# Mutating an antibody Fv against a host attachment protein

The target is a host attachment protein, possibly a single domain of it, and the binder is an antibody Fv. Every structure and binding outcome here is computed rather than measured.

Target sequence: MKIDHGTLVAVMDGKKMLLFRNEGDETYPNLVLEQEREQDNPPDHEQATDAPGRAFSSVGPGRSAMEQTDFHRLAEDKFADEAAAMLNKRALANAFDKLIIVAPPKTLGELRGHYHKELESRLVGEVAKDLTGHPVPDIERIVSES

Starting design: VH: QVQLQESGPGLVKPSETLSLTCTVSGGSIIDYASDAGWIRQPPGKGLEWIGSIFSGNLIDYNPSLKSRVTISVDTSKNQFSLKMNSMTAADTAVYYCAREEYPVGPSRGSDDHLSRFYWGQGTLVTVSS VL: QSALTQPPSVSGAPGQRVAISCTGSSANIGAGYDVHWYQQLPRTAPKLLIYGNDKRPSGVPDRFSGSQSGTSASLVITGLQPEDEADYFCQSEDYFTDGKVFGTGTKVTVL

Binder residues carry HC (heavy chain) or LC (light chain), and unprefixed residues are the target's. Numbering is sequential along each chain, not an antibody scheme.

The starting design sits across a target helix. HC F54 rests against A85, K89 and L92, flanked by HC L58 on A85 and M86 and HC Y102 on L92, while HC D35 forms a salt bridge with K89. CDR-H3 extends to H116 and E118. LC Y33 covers A93 and A95, and CDR-L3 reaches R90 and the strand bearing E34, Q35 and R37.

Each variant is built on the reference, the best design so far, and compared with it.

## 1. HC N57I

Against the reference, the HC N57I variant is predicted to tie on affinity. In CDR-H2, the asparagine only grazes A85, whereas isoleucine lies against E82. The added nonpolar contact brings no evident gain, and the starting design remains the reference.

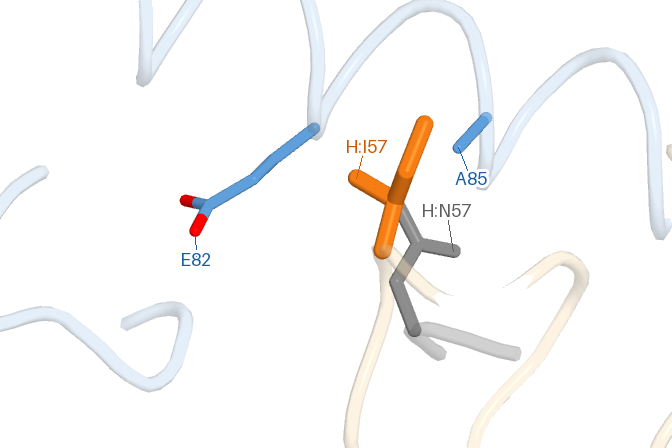
HC N57I near E82 and A85, with the old side chain gray, the new one orange and target residues blue. Here and below, any dashes link polar atoms that lie close in one sampled model; the text follows the consensus of the predictions, so the two can differ.

## 2. HC F54Y, LC A31T

In a word, the prediction for HC F54Y with LC A31T is worse, and by far. The variant cannot be placed reliably on the target. A hydroxyl may be unwelcome where HC F54 meets the nonpolar surface around A85 and L92. LC A31 in CDR-L1 only skims A95, but its mutation cannot be excluded as a cause. Neither is kept.

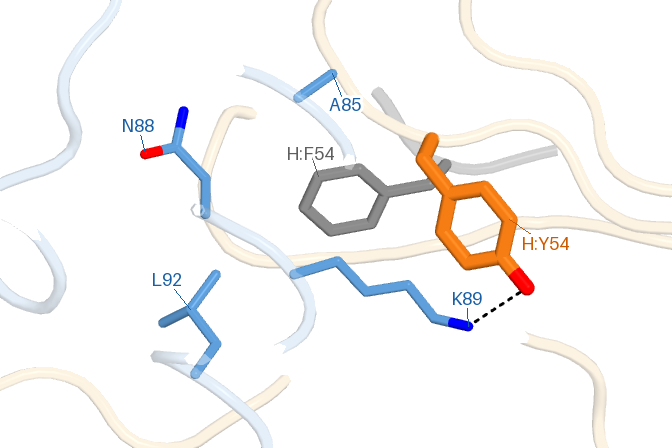
HC F54Y with A85, N88, K89 and L92.

## 3. LC F96S

The short version for LC F96S: better predicted binding. The CDR-L3 phenylalanine holds Q35 through a backbone hydrogen bond, while serine merely brushes it. Neighboring LC Y95 also loses hydrogen bonds to E34 and R90, so the contacts do not explain the gain. This variant becomes the reference.

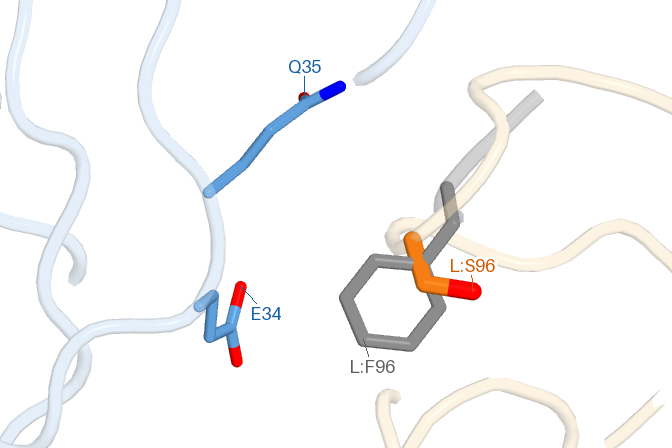
LC F96S beside E34 and Q35.

## 4. LC A31V

With LC A31V, predicted binding stays put. Valine turns a glancing contact with A95 into a closer fit, while HC R108 leaves N94. This edge of CDR-L1 seems to tolerate a little extra bulk without benefiting. The reference stands.

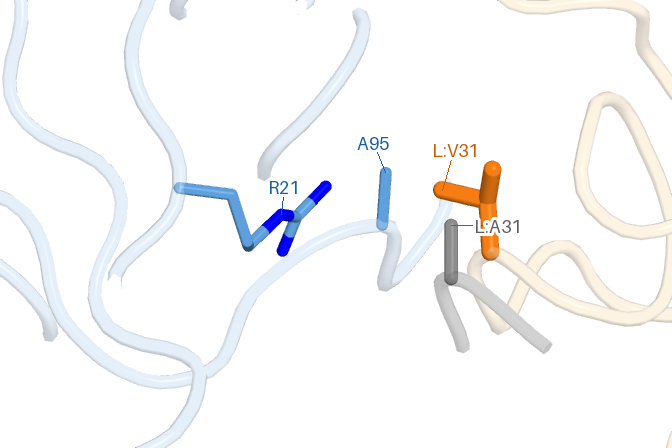
LC A31V near R21 and A95.

## 5. HC D60E, HC Y102E, LC S96D

Once HC D60E, HC Y102E and LC S96D are introduced, the modelled interaction weakens sharply. HC E60 preserves the aspartate's salt bridge with R37, but HC E102 gives up the ring's contact with L92 and A93, and LC D96 finds no lasting partner. The HC D35 bridge to K89 also disappears, although LC Y33 gains a hydrogen bond to R90. Replacing an aromatic with a carboxylate beside nonpolar residues is a plausible cause, though not an isolated one. All are discarded.

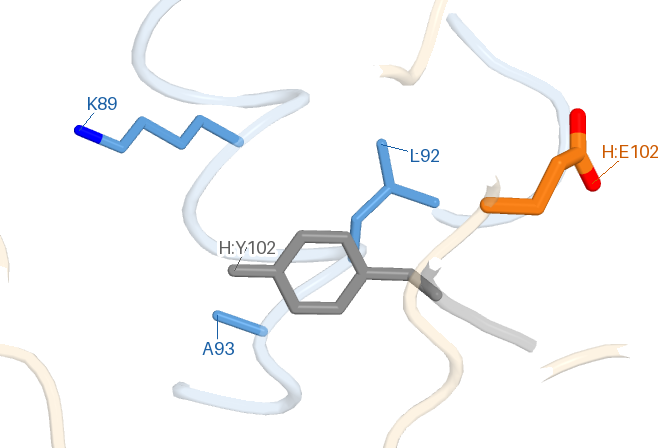
HC Y102E with K89, L92 and A93.

## 6. HC L58N, HC R108A

HC L58N with HC R108A is a predicted regression from the reference. Polar HC N58 retains little of the leucine's contact with A85 and M86, and HC A108 in CDR-H3 no longer reaches N94. The binder shifts, breaking the salt bridges from HC D60 to R37 and LC D98 to R90. Either mutation could be responsible, and neither is kept.

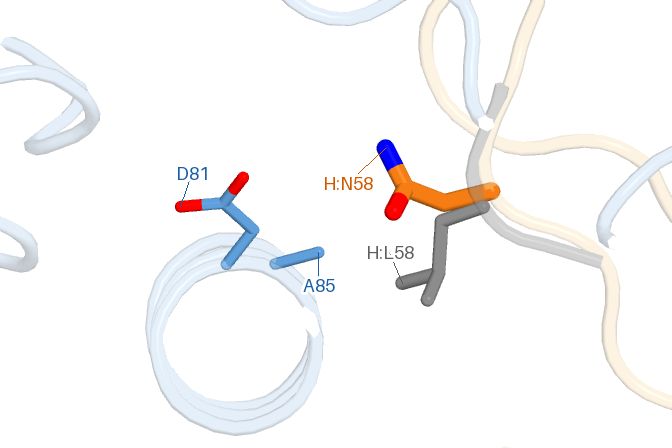
HC L58N near D81 and A85, with the old binder overlaid on the new pose.

## 7. LC D34L, LC E93Y

The LC D34L, LC E93Y variant is predicted to lose heavily on affinity. Both original acids lie at the fringe of the interface. LC L34 now nestles against A93 and N94, with a main-chain hydrogen bond to A93, and LC Y93 also meets A93. Meanwhile HC Y102 loses A93 and HC R108 loses N94. The new side chains may be crowding out CDR-H3, so added contact need not mean a better fit. The reference is unchanged.

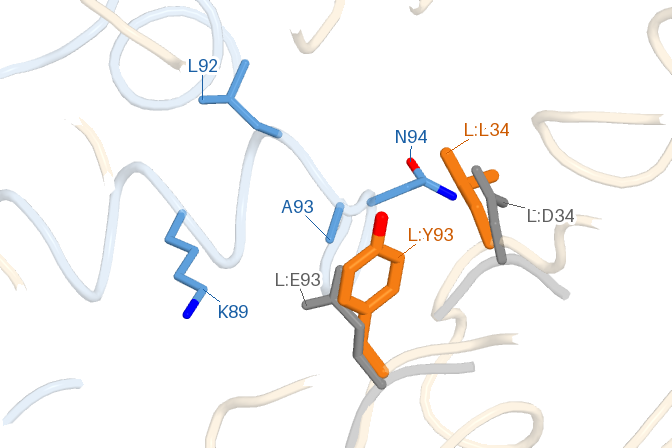
LC D34L and LC E93Y around K89, L92, A93 and N94.

## 8. HC F54K, HC G105P

The one-word prediction for HC F54K with HC G105P is worse, by a wide margin. No dependable binding arrangement emerges. Lysine replaces the ring lying across A85, N88, K89 and L92 with a positive charge that K89 could repel. Proline may also constrain CDR-H3 near E118. These effects cannot be separated, and both mutations are dropped.

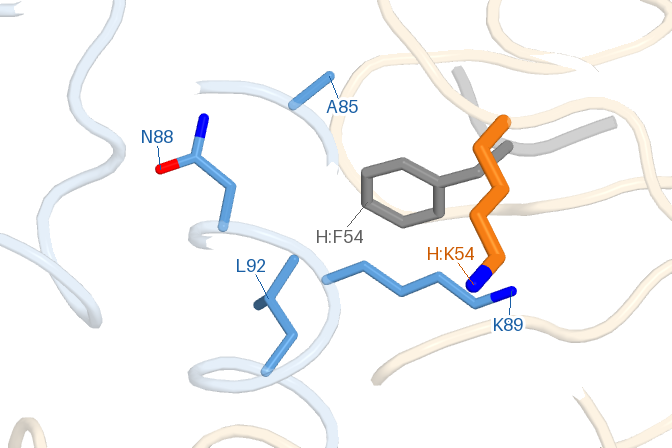
HC F54K with A85, N88, K89 and L92, the variant superimposed on the earlier design's pose.

## 9. HC F54L, HC V104A

In short, HC F54L with HC V104A gives much poorer predicted binding. The binder's position is again uncertain. Both mutations shrink nonpolar side chains, one on the helix and the other against H116, so either could remove needed surface. Neither is retained.

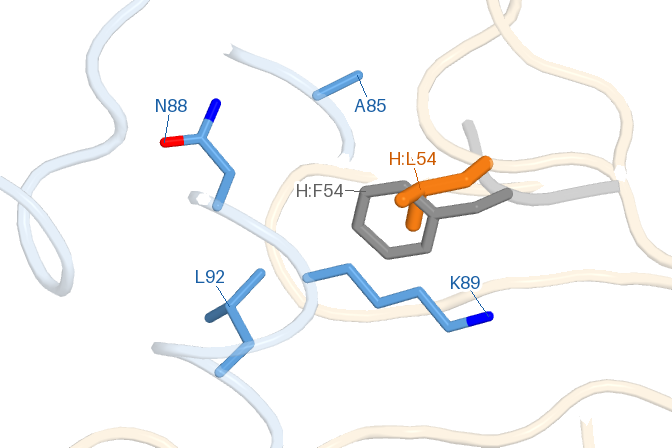
HC F54L beside A85, N88, K89 and L92.

## 10. HC F54L

With HC F54L alone, predicted binding goes down steeply. Even with HC V104 intact, the variant has no trustworthy placement, so this mutation is enough to cause a large loss. Leucine is still hydrophobic, which suggests that the surface from A85 to L92 needs the size and flat shape of a phenyl ring. HC F54 stays.

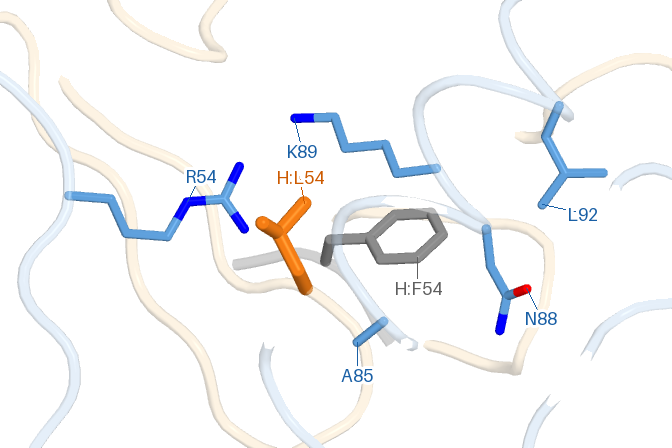
HC F54L with target residues R54, A85, N88, K89 and L92.

## 11. LC Y33L, LC D98K

Once LC Y33L and LC D98K are in place, the modelled interaction weakens. LC L33 keeps only a trace of the tyrosine's contact with A93 and A95. LC K98 forfeits the aspartate's salt bridges to R37 and R90 and its hydrogen bonds to Q35 and K89, and brings positive charge near R37. LC E93 does gain a bridge to K89. Charge reversal is the likelier culprit, though it is not tested alone. Both mutations are set aside.

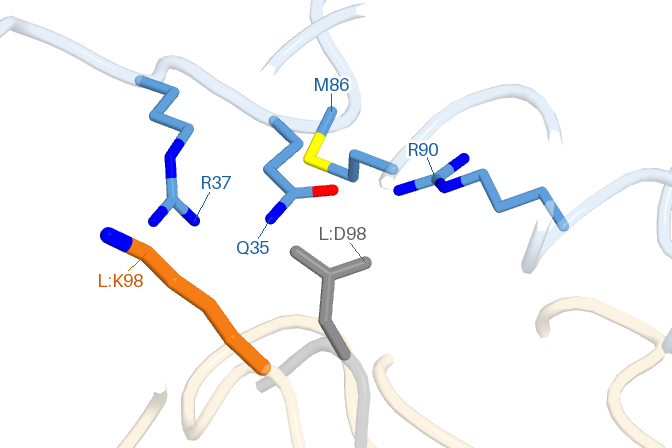
LC D98K among Q35, R37, M86 and R90.

## 12. HC G105I

HC G105I registers as a predicted step back from the reference. Isoleucine makes the same faint contact with E118 as glycine, and HC R108 loses N94. The direct contacts explain little, but CDR-H3 may need glycine's backbone freedom here. Glycine is retained.

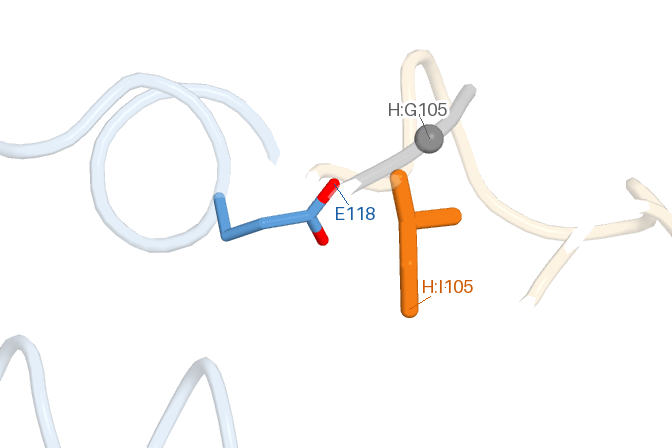
HC G105I near E118.

## 13. LC Y95S

Against the reference, the LC Y95S variant is predicted to win on affinity. Serine gives up the ring's contact with R90 but still meets E34 and keeps the backbone hydrogen bond with R90. Both LC S95 and LC S96 gain backbone hydrogen bonds with Q35, suggesting that CDR-L3 settles better against the strand without this ring. The variant becomes the reference.

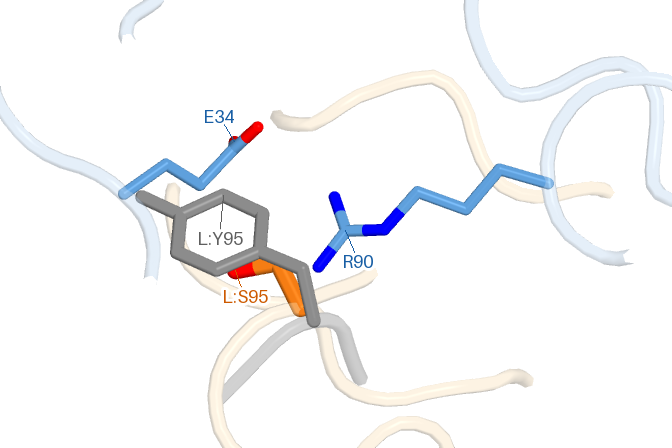
LC Y95S with E34 and R90.

## 14. LC Y33R, LC S95R, LC S96Y

Summed up in a word, the prediction for LC Y33R, LC S95R and LC S96Y is better. LC R95 forms salt bridges with E23 and E34. LC Y96 adds contact with E34 and keeps the backbone bond with Q35, so this position can accommodate a ring. LC R33 holds A95 but loses A93.

There are apparent costs: both arginines approach R21, LC R33 also nears R90, and LC D98 loses its bridge to R37. Pairing with the acidic patch may outweigh these, but no mutation can be credited alone. All are carried forward.

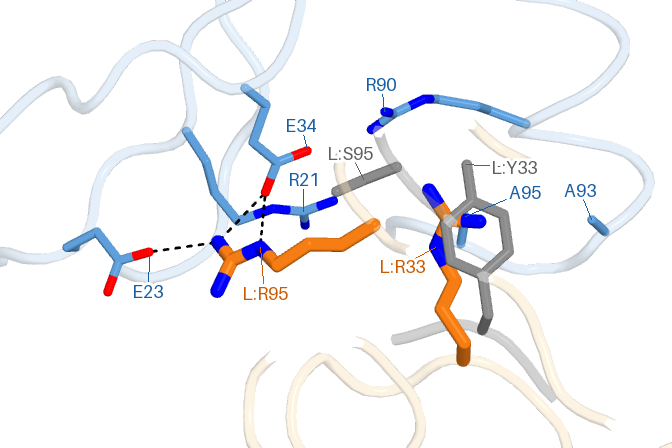
LC S95R and LC Y33R amid R21, E23, E34, R90, A93 and A95.

## 15. HC S55E, HC N57I

The short version for HC S55E with HC N57I: improved predicted binding. Glutamate hydrogen-bonds to H116, where serine had no lasting partner. Isoleucine trades the asparagine's hydrogen bond to D81 for contact with E82 and A85. HC A33 now meets L92, and HC V104 and HC G105 engage E118, though HC F54 loses N88. The earlier tie for HC N57I points toward the glutamate, but the background has since changed, so credit is uncertain. Both enter the reference.

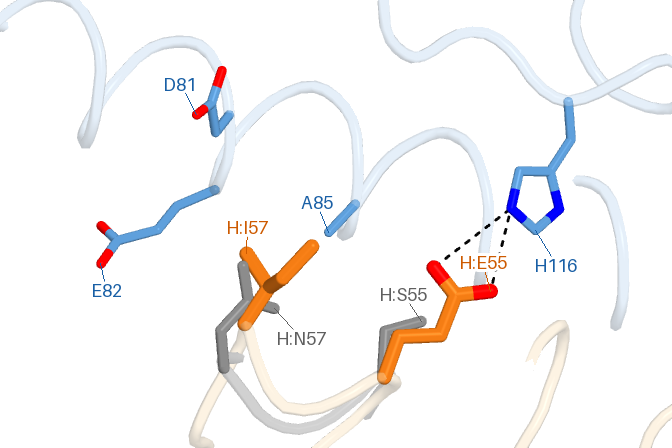
HC N57I and HC S55E with D81, E82, A85 and H116.

## 16. HC R108G

With HC R108G, predicted binding holds about level. Arginine hydrogen-bonds to the L92 backbone and leans on L92 and E118, but sits close to positively charged R122. Glycine loses these contacts, and HC V104 leaves E118. Relief of repulsion may offset the losses. The reference stands.

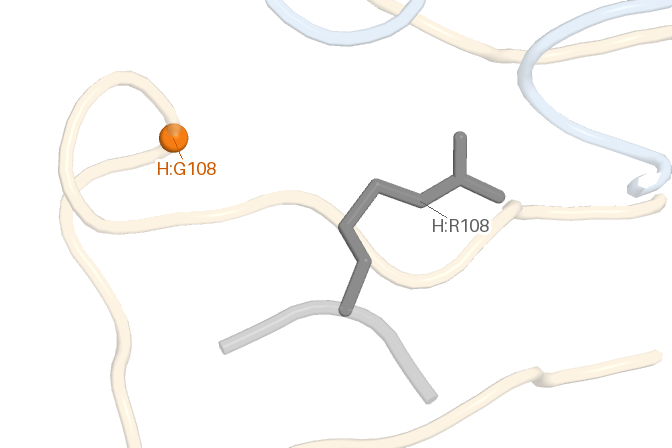
HC R108G, with the old binder overlaid on the new pose and no target residue near enough to draw.

## The best design

The best design is variant 15, which differs from the start by HC S55E, HC N57I, LC Y33R, LC Y95R and LC F96Y. It is predicted to bind far better than the starting design, with a confidently modelled interface.

Final sequence: VH: QVQLQESGPGLVKPSETLSLTCTVSGGSIIDYASDAGWIRQPPGKGLEWIGSIFEGILIDYNPSLKSRVTISVDTSKNQFSLKMNSMTAADTAVYYCAREEYPVGPSRGSDDHLSRFYWGQGTLVTVSS VL: QSALTQPPSVSGAPGQRVAISCTGSSANIGAGRDVHWYQQLPRTAPKLLIYGNDKRPSGVPDRFSGSQSGTSASLVITGLQPEDEADYFCQSEDRYTDGKVFGTGTKVTVL

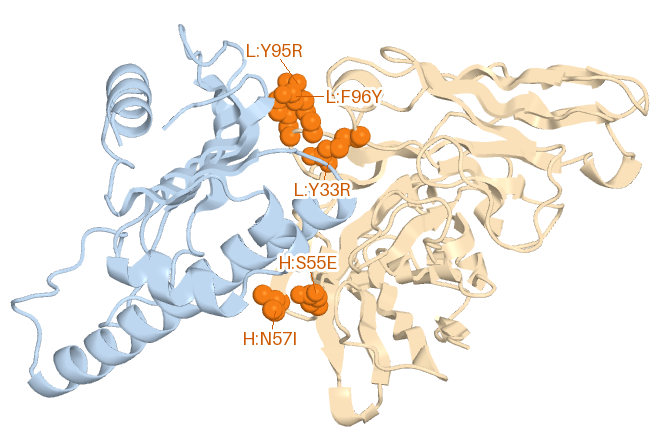
The final complex, with the target pale blue, the binder pale orange and side chains that differ from the start as orange spheres.

## What this target wants

The predictions favor nonpolar cover over the helix from A85 to A93, above all phenylalanine at HC 54. They also favor keeping HC L58 and HC Y102, though these are mutated only in combinations.

Around that core, the favored design matches charges: acids at HC 35, HC 60 and LC 98 face K89, R37 and R90, and arginine at LC 95 faces E23 and E34. CDR-L3 makes backbone hydrogen bonds with Q35 and R90, and glutamate at HC 55 reaches H116. Glycine is preferred at HC 105, while LC 31 and HC 108 appear more permissive.

The predictions argue against replacing HC F54 or putting bulk at HC 105. From combined mutations, they also caution against polar residues at HC 58 and HC 102, positive charge at LC 98, and large nonpolar side chains at LC 34 and LC 93 together.